Side-chain substitutions in a minibinder against UreF

The site on the urease accessory protein UreF from Rhodobacterales poses a problem of mixed chemistry. Its largely helical surface sets small alanines and bulky hydrophobic side chains beside arginines and an aspartate, so a binder has to cover nonpolar surface while accommodating charges that are costly to strip of water. All structures and binding effects described here are computed estimates that only experiments could confirm.

Target sequence: MRTDSDLLILAQWFSPSYPLGSFAYSHGLETAIAAGRIDDADSLLAWLQDVLAHGTGLNDCILIRAAHACDDAAAAIGVDARARAFASSAERLAETLVQGGAFARTTAAIWGGTLPELTHPVAVGYAAGRMSLPLELTAQMYLQAFAGNLVSAAVRLVPLGQTEGQACLAALGPLVAQVVEKSRDMDLDDLASSAFLSDVAAMRHETLEHRIFRS

Starting binder sequence: MEALRNMQAKLARSVRENRHQFTEEEFENFMRKLDDIHAEIMEALAIGDPEHMEAVDKELYARLYEVFKEVIKARAKYELRKYYEDLGGGSS

In silico complex, binder last:
Amino acid sequence: MRTDSDLLILAQWFSPSYPLGSFAYSHGLETAIAAGRIDDADSLLAWLQDVLAHGTGLNDCILIRAAHACDDAAAAIGVDARARAFASSAERLAETLVQGGAFARTTAAIWGGTLPELTHPVAVGYAAGRMSLPLELTAQMYLQAFAGNLVSAAVRLVPLGQTEGQACLAALGPLVAQVVEKSRDMDLDDLASSAFLSDVAAMRHETLEHRIFRS
Amino acid sequence: MEALRNMQAKLARSVRENRHQFTEEEFENFMRKLDDIHAEIMEALAIGDPEHMEAVDKELYARLYEVFKEVIKARAKYELRKYYEDLGGGSS
């Protein structure tokens, strides 16, 4: 009964129609497509797996968990200061702040309360904690929606068939569960290590100029 | 060693672009540490011995990571101060 209500709320939050702003998505996807790193369903799937397991996906799970545990707005603002400091670029920071602000405004308008201006994963995690929504389900549905939004963009930009896009998303399901499970034992200190190692790997990828992604 | 060079350059650029977020002491400390790492990278590249470069590479990544953590900590302190300054100015 409470679980059914929680599911409907989370399904609404992560619906494509939930207002998260109209800004373009991560320039990483468009850049990868323009560079020829993503040109079909298999290369898209590989790229999404990396982003979920070794990049933004894992990091957002850590942030959602930390924010869900916050007792008040001051604690959430503290978590968000760390999230903002870890942003890899001004463009990525601006993107996640637009999404978080839109999420907060819409969510507060419907369910009440006041949500501070937060990056998207922190806003979601904090709101879920305040509403006593299940942490694990929130993180899983967040990551599924994250991947779904990128697939939708890739369908238009690569392009791919709609069925191919849905097949990619279905194939990611087990990885989404694994990333959420992995994040259970991680905190904000682990975020620093994860973010640094992700940047190192990206720099080594660029330096090799071998376009491993293009196989 | 190329990836290390690129990573050092990226962090140095980030520190300069975000100069306003740091105290004068913080900024000078970060730039000194990053300049030292850069100089050691250039020295290793000039020598060109693969075994030497591999050993220096590992040591310098560890040092670069420590600078990265210090920079992130300072930026987080700035973001927190900025948030409350914006609230105080708007709410009082």

The 92-residue binder meets the target with helices 1 and 3. Helix 1 lies along the target stretch from F196 to T207, where binder K10 forms a salt bridge with target D199. Helix 3 runs from target F196 past F86 to I77. Each candidate is built from and compared with the template, the best design so far, which at first is the starting sequence.

1. A76D scores far below the template. In helix 3, binder A76 rests against target R82, whereas the aspartate variant yields no reliable bound arrangement. An acid beside an arginine might look attractive, but a plausible reading is that this position lies too close against the target for a carboxylate to stay hydrated or pair well.

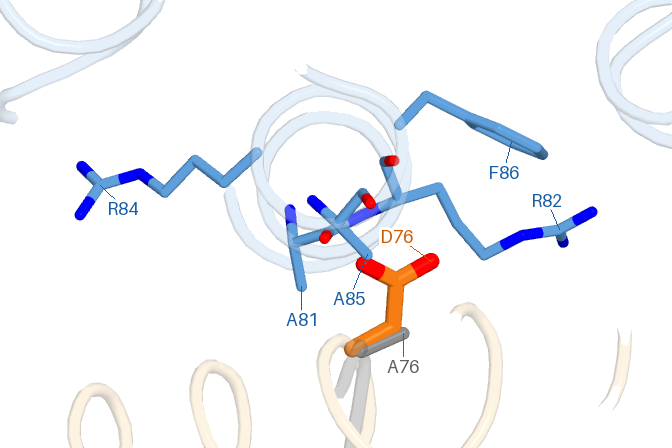
A76D is laid onto the template's pose near target A81, R82, R84, A85 and F86, with the old side chain in gray, the new one in orange and target residues in blue. The close-ups each come from a single predicted structure, whose polar contacts are dashed; the discussion ignores those that don't recur across predictions.

2. With M7F, F68L and Y83W together, the modelled interface deteriorates sharply. In the template, binder M7 touches target F196, D199 and M203, binder F68 meets target F86 and F196, and binder Y83 lies against target I77. The candidate cannot be placed on the target with any certainty. All the new side chains are hydrophobic, which suggests a problem of shape, though no single substitution can be blamed.

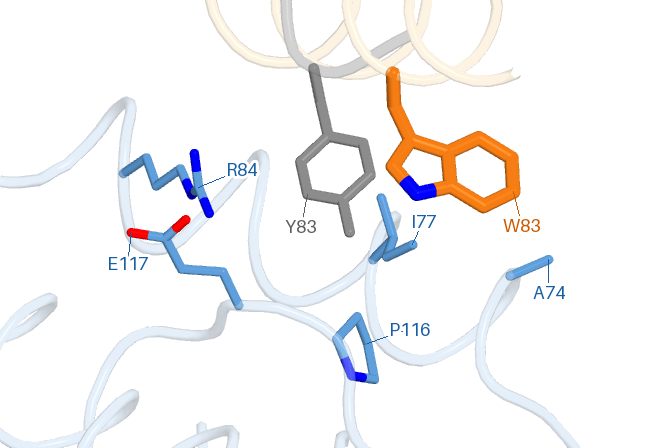
Y83W is shown with target A74, I77, R84, P116 and E117.

3. The candidate carrying E2R, Y65H and R75P underperforms badly in silico. The original residues contact target T207 (binder E2), target A192, S193 and F196 (binder Y65), and target A85 (binder R75). No dependable complex emerges for their replacements. Proline within helix 3 is a natural suspect because it interrupts backbone hydrogen bonding, but the charge reversal and the smaller, more polar ring may also contribute.

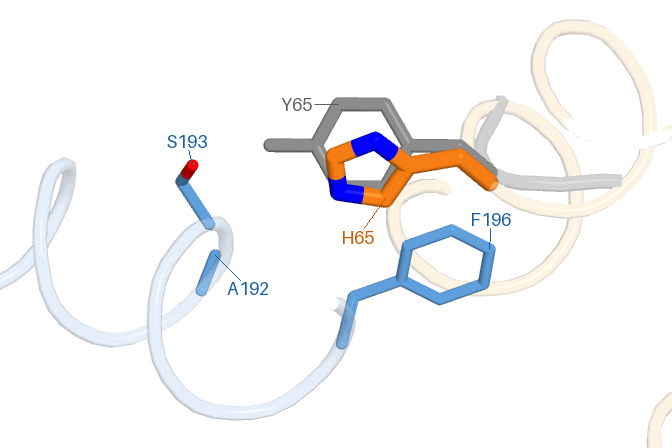
Y65H is laid onto the template's pose beside target A192, S193 and F196.

4. A76W scores about level with the template and is not carried forward. The tryptophan keeps the contact with target R82 and adds target A81, while binder L80 loses touch with target I77. The position can evidently accommodate a large ring in the model, and the local gain may be offset by the loss one helical turn away.

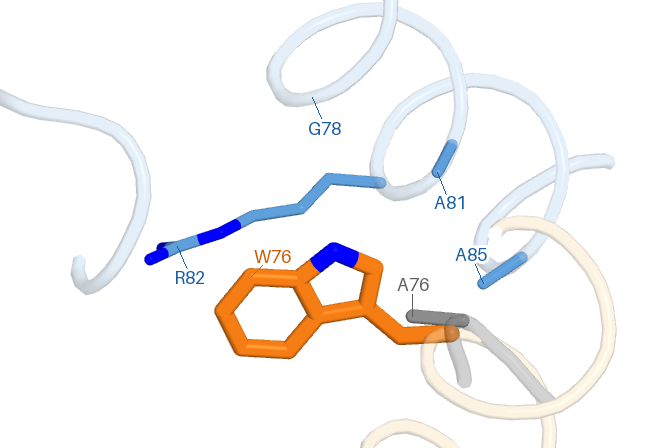
A76W is shown with target G78, A81, R82 and A85.

5. Pairing E2L with Y65W leaves predicted binding essentially unchanged, so the template stays. Binder L2 does not maintain the glutamate's contact with target T207, and binder W65 covers target A192, S193 and F196 just as tyrosine does. The larger aromatic ring appears to fit without reaching any new partner.

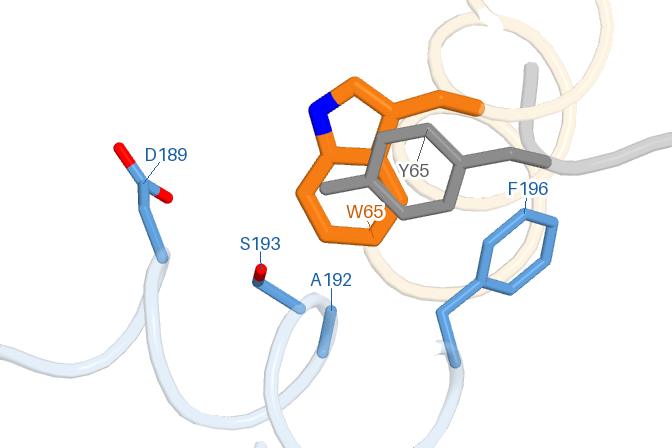
Y65W is shown with target D189, A192, S193 and F196.

6. A3V and Y61M together are predicted to strengthen binding, and this candidate becomes the template. Binder V3 retains the alanine's contact with target R204 and extends to target M203. Binder M61 stays against target F196 but gives up the tyrosine's contact with target V200. Added nonpolar packing from valine or an easier fit from flexible methionine could explain the gain, and the two effects are not separated.

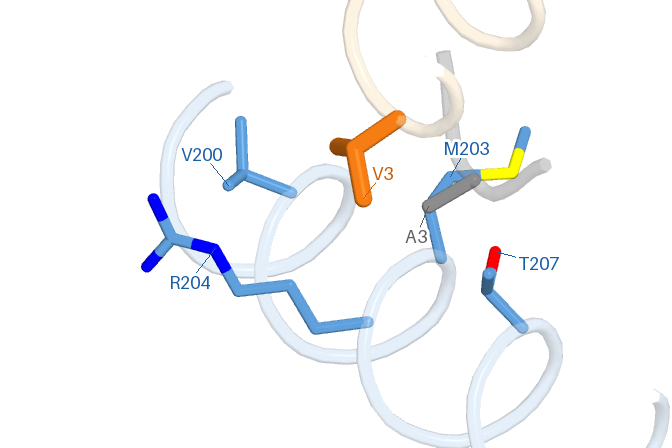
A3V is shown with target V200, M203, R204 and T207.

7. With K73D, the modelled interface improves, and the substitution is kept. Binder K73 has no lasting partner on the target, whereas the aspartate forms a salt bridge with target R82. The likely benefit comes from replacing a like charge near the arginine with an opposite one. The contrast with A76D suggests that an acid's value depends on the position from which it approaches that arginine.

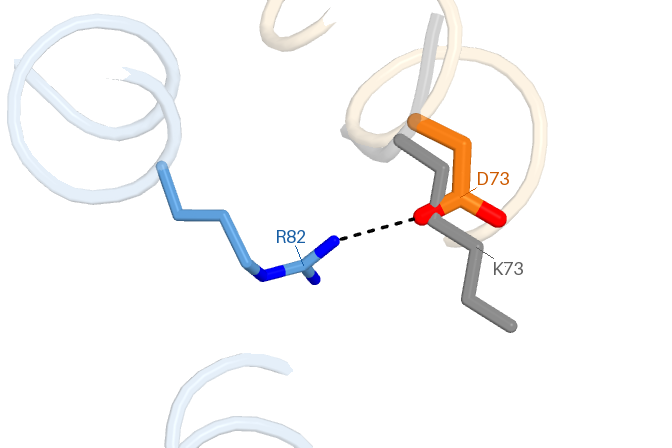
K73D is shown with target R82.

8. I72K outperforms the template in silico and is carried forward. Binder I72 lies against target A85 and F86. The lysine preserves the contact with target F86 and hydrogen-bonds to the backbone of target A85. Binder R75 loses its own hydrogen bond to that backbone, while binder F68 gains contact with target A195. Lysine probably suits this spot because its methylene chain can cover an aromatic ring while its amine reaches a carbonyl.

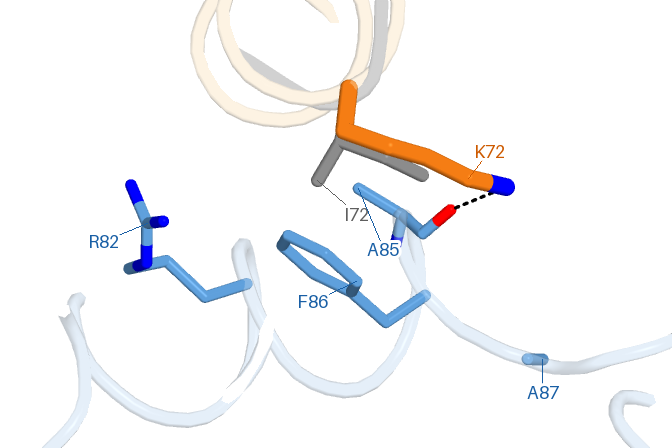
I72K is shown with target R82, A85, F86 and A87.

9. Combining N6Y and A76L is expected to hurt binding greatly, and neither is retained. Binder Y6 touches target M203, as the asparagine does, and binder L76 adds target A81 to the contact with target R82. Elsewhere, binder R75 regains its hydrogen bond to target A85, but binder D73 loses its salt bridge, binder M7 leaves target M203, and binder L80 leaves target I77. The larger residues may displace their neighbours. Since tryptophan is tolerated at position 76 in an earlier template, bulk there is not a sufficient explanation.

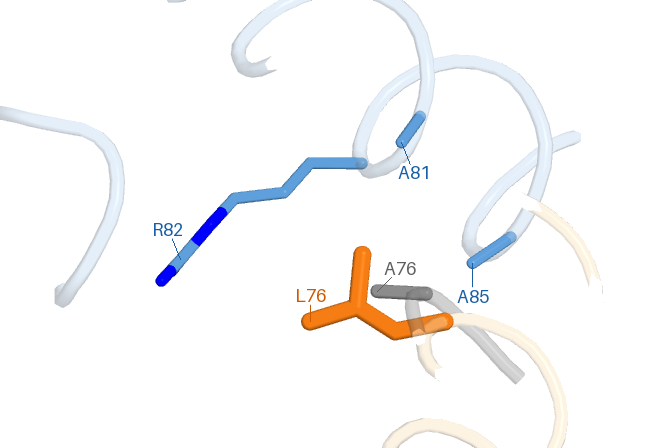
A76L is shown with target A81, R82 and A85.

10. F68Y, E79L and Y84L together make no appreciable difference in silico, and the template stands. Binder Y68 keeps target F86 and F196 but loses target A192 and A195. Binder L79 holds target R84 and trades target A81 for A85, while binder L84 lacks the tyrosine's contact with target I77. Binder N6 gains a hydrogen bond to target T207, as binder K10 loses its salt bridge and binder L80 parts from target A81. The contacts do not readily explain why these losses cost so little.

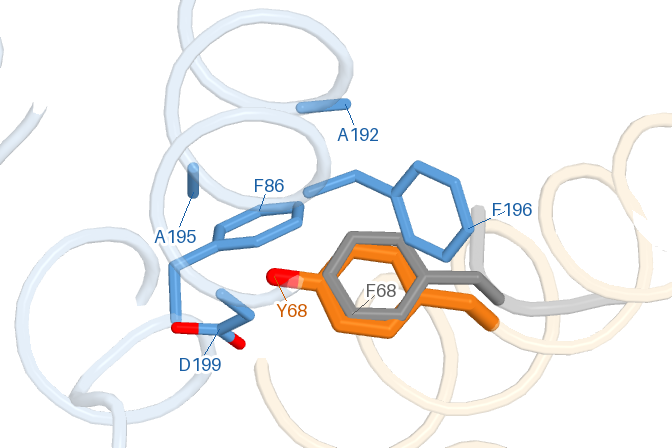
F68Y is shown with target F86, A192, A195, F196 and D199.

11. The candidate with E2D, N6G and E79Y scores above the template and replaces it. Binder D2 reaches target T207, which the glutamate no longer holds steadily, and binder G6 only grazes target M203 where asparagine rests against it. Binder Y79 keeps target A81 and R84 and spreads onto target A85 and L93. A broad ring over this largely nonpolar patch is an appealing explanation, although the credit belongs to the substitutions as a group.

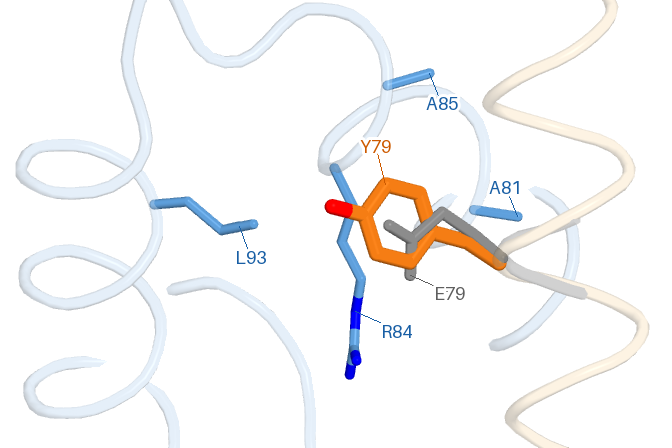
E79Y is shown with target A81, R84, A85 and L93.

12. K72L is predicted to weaken binding, so lysine stays. Leucine touches target F86 and A192, but its side chain cannot hydrogen-bond to the backbone of target A85. Binder F68 also loses target F86, and the salt bridge from binder D73 to target R82 disappears. Both isoleucine and leucine rank below lysine here, supporting the inference that the position benefits from a polar tip on a long chain.

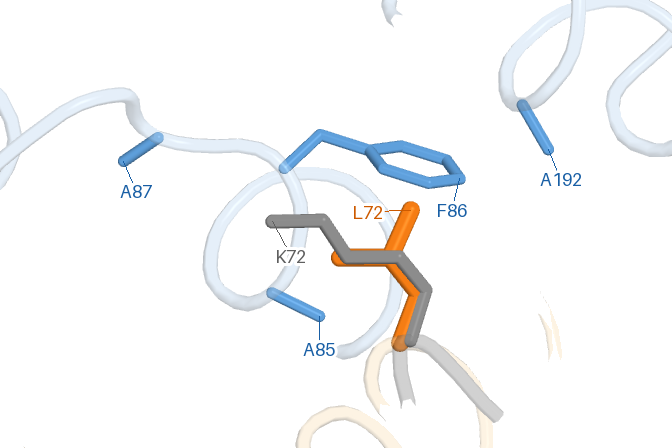
K72L is shown with target A85, F86, A87 and A192.

13. With Y65I, Y79W and L80Y, the modelled interface deteriorates, and the template is unchanged. Binder I65 still meets target S193 and F196, but lacks the tyrosine's contact with target A192 and its hydrogen bond to the backbone of target S193. Binder W79 keeps target A81, R84 and L93 but loses A85, and binder Y80 moves from target I77 and A81 to G78. Contacts of binder K10 with target M203 and binder Y84 with target I77 also vanish. These scattered losses suggest a poorer overall fit.

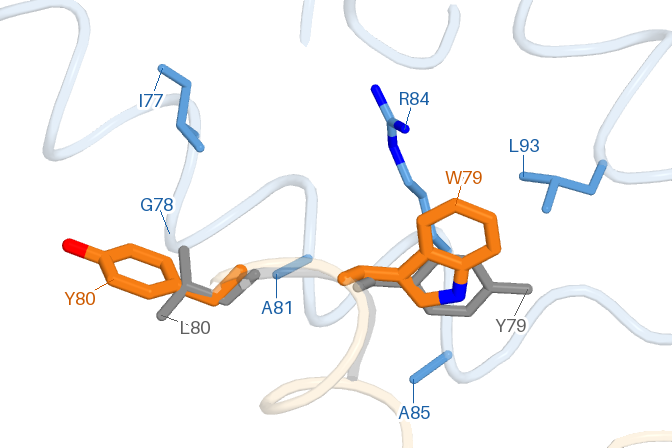
Y79W and L80Y are shown with target I77, G78, A81, R84, A85 and L93.

14. The combination of Y65T, F68H and Y79F scores far below the template and is set aside. Binder T65 retains only target F196, and binder H68 keeps target F86 and F196 while losing target A192 and A195. Binder F79 has the same partners as the tyrosine. The contacts therefore point toward the smaller, more polar residues at positions 65 and 68, which probably cover the hydrophobic surface less well.

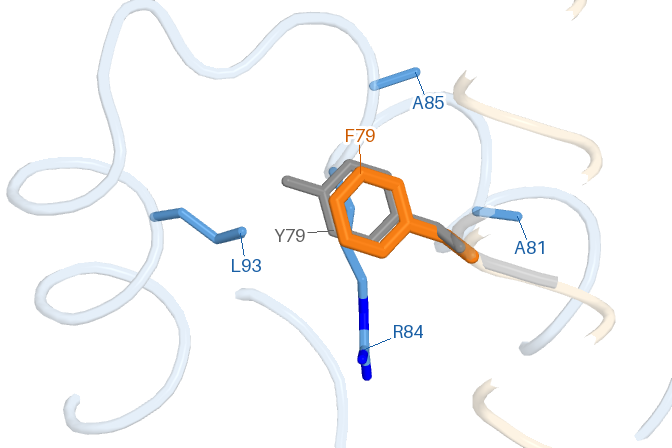
Y79F is shown with target A81, R84, A85 and L93.

15. Y65F performs on a par with the template in silico, and tyrosine is retained. Phenylalanine covers target A192, S193 and F196 but has no hydroxyl for the hydrogen bond to the backbone of target S193. Together with the tolerance of tryptophan in candidate 5, this suggests that the large aromatic face matters more than that bond.

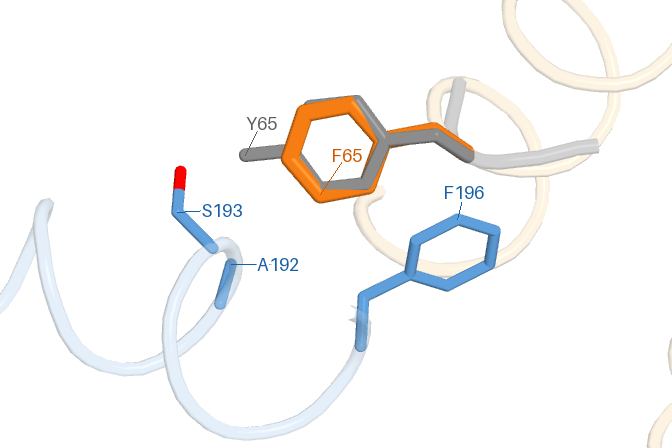
Y65F is shown with target A192, S193 and F196.

16. Y79F alone is expected neither to help nor to hurt, and the template stays. Either ring contacts target A81, R84, A85 and L93, so the hydroxyl seems dispensable. This also implies that the large drop in candidate 14 comes from Y65T, F68H or both.

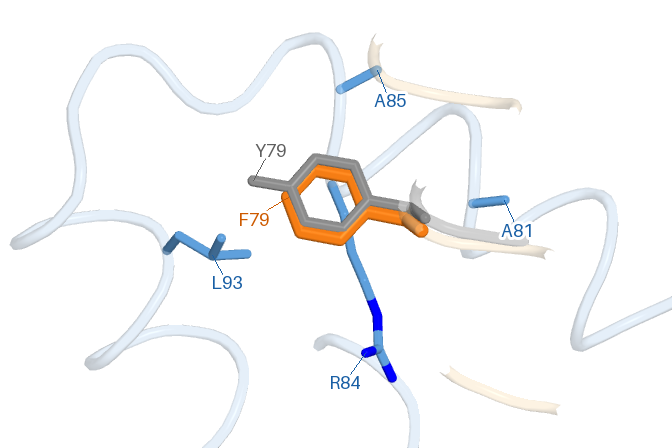
The single substitution Y79F is shown with target A81, R84, A85 and L93.

The best design overall is candidate 11, which carries E2D, A3V, N6G, Y61M, I72K, K73D and E79Y. It scores far above the starting binder in silico, and its interface is predicted with confidence.

Final binder sequence: MDVLRGMQAKLARSVRENRHQFTEEEFENFMRKLDDIHAEIMEALAIGDPEHMEAVDKELMARLYEVFKEVKDARAKYYLRKYYEDLGGGSS

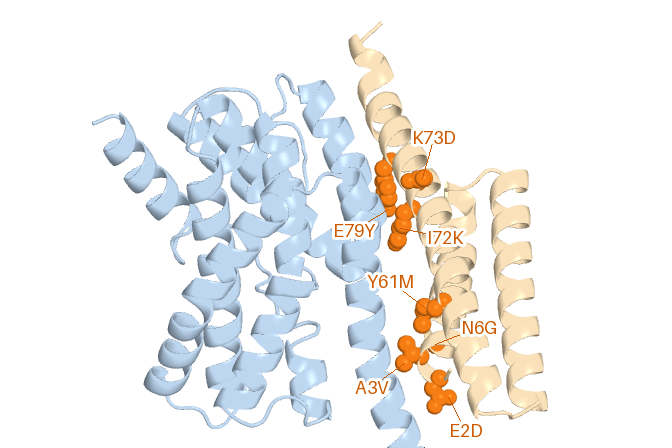
The whole final complex is shown with the target in pale blue, the binder in pale orange and the side chains that differ from the start as orange spheres.

The predictions favor a binder that covers this target's nonpolar surface with aromatic rings from helix 3. That means a large aromatic residue at position 65 over target A192, S193 and F196, phenylalanine at 68 against target F86 and F196, and tyrosine or phenylalanine at 79 reaching target A85 and L93. Binder L80, Y83 and Y84 cover target I77 at one end. At the other, binder V3, M7 and M61 pack along the target helix bearing F196 and M203, with V3 and M61 supported only as a pair.

Among polar contacts, the models favor lysine at 72 for the backbone of target A85 and aspartate at 73 for target R82, and they retain binder K10 opposite target D199. Alanine suffices at 76. They disfavor aspartate at 76 and branched hydrophobic residues at 72. Evidence from combined substitutions, which is less certain, also argues against small polar residues at 65 and 68, proline within helix 3, and added bulk that costs neighbouring residues their contacts.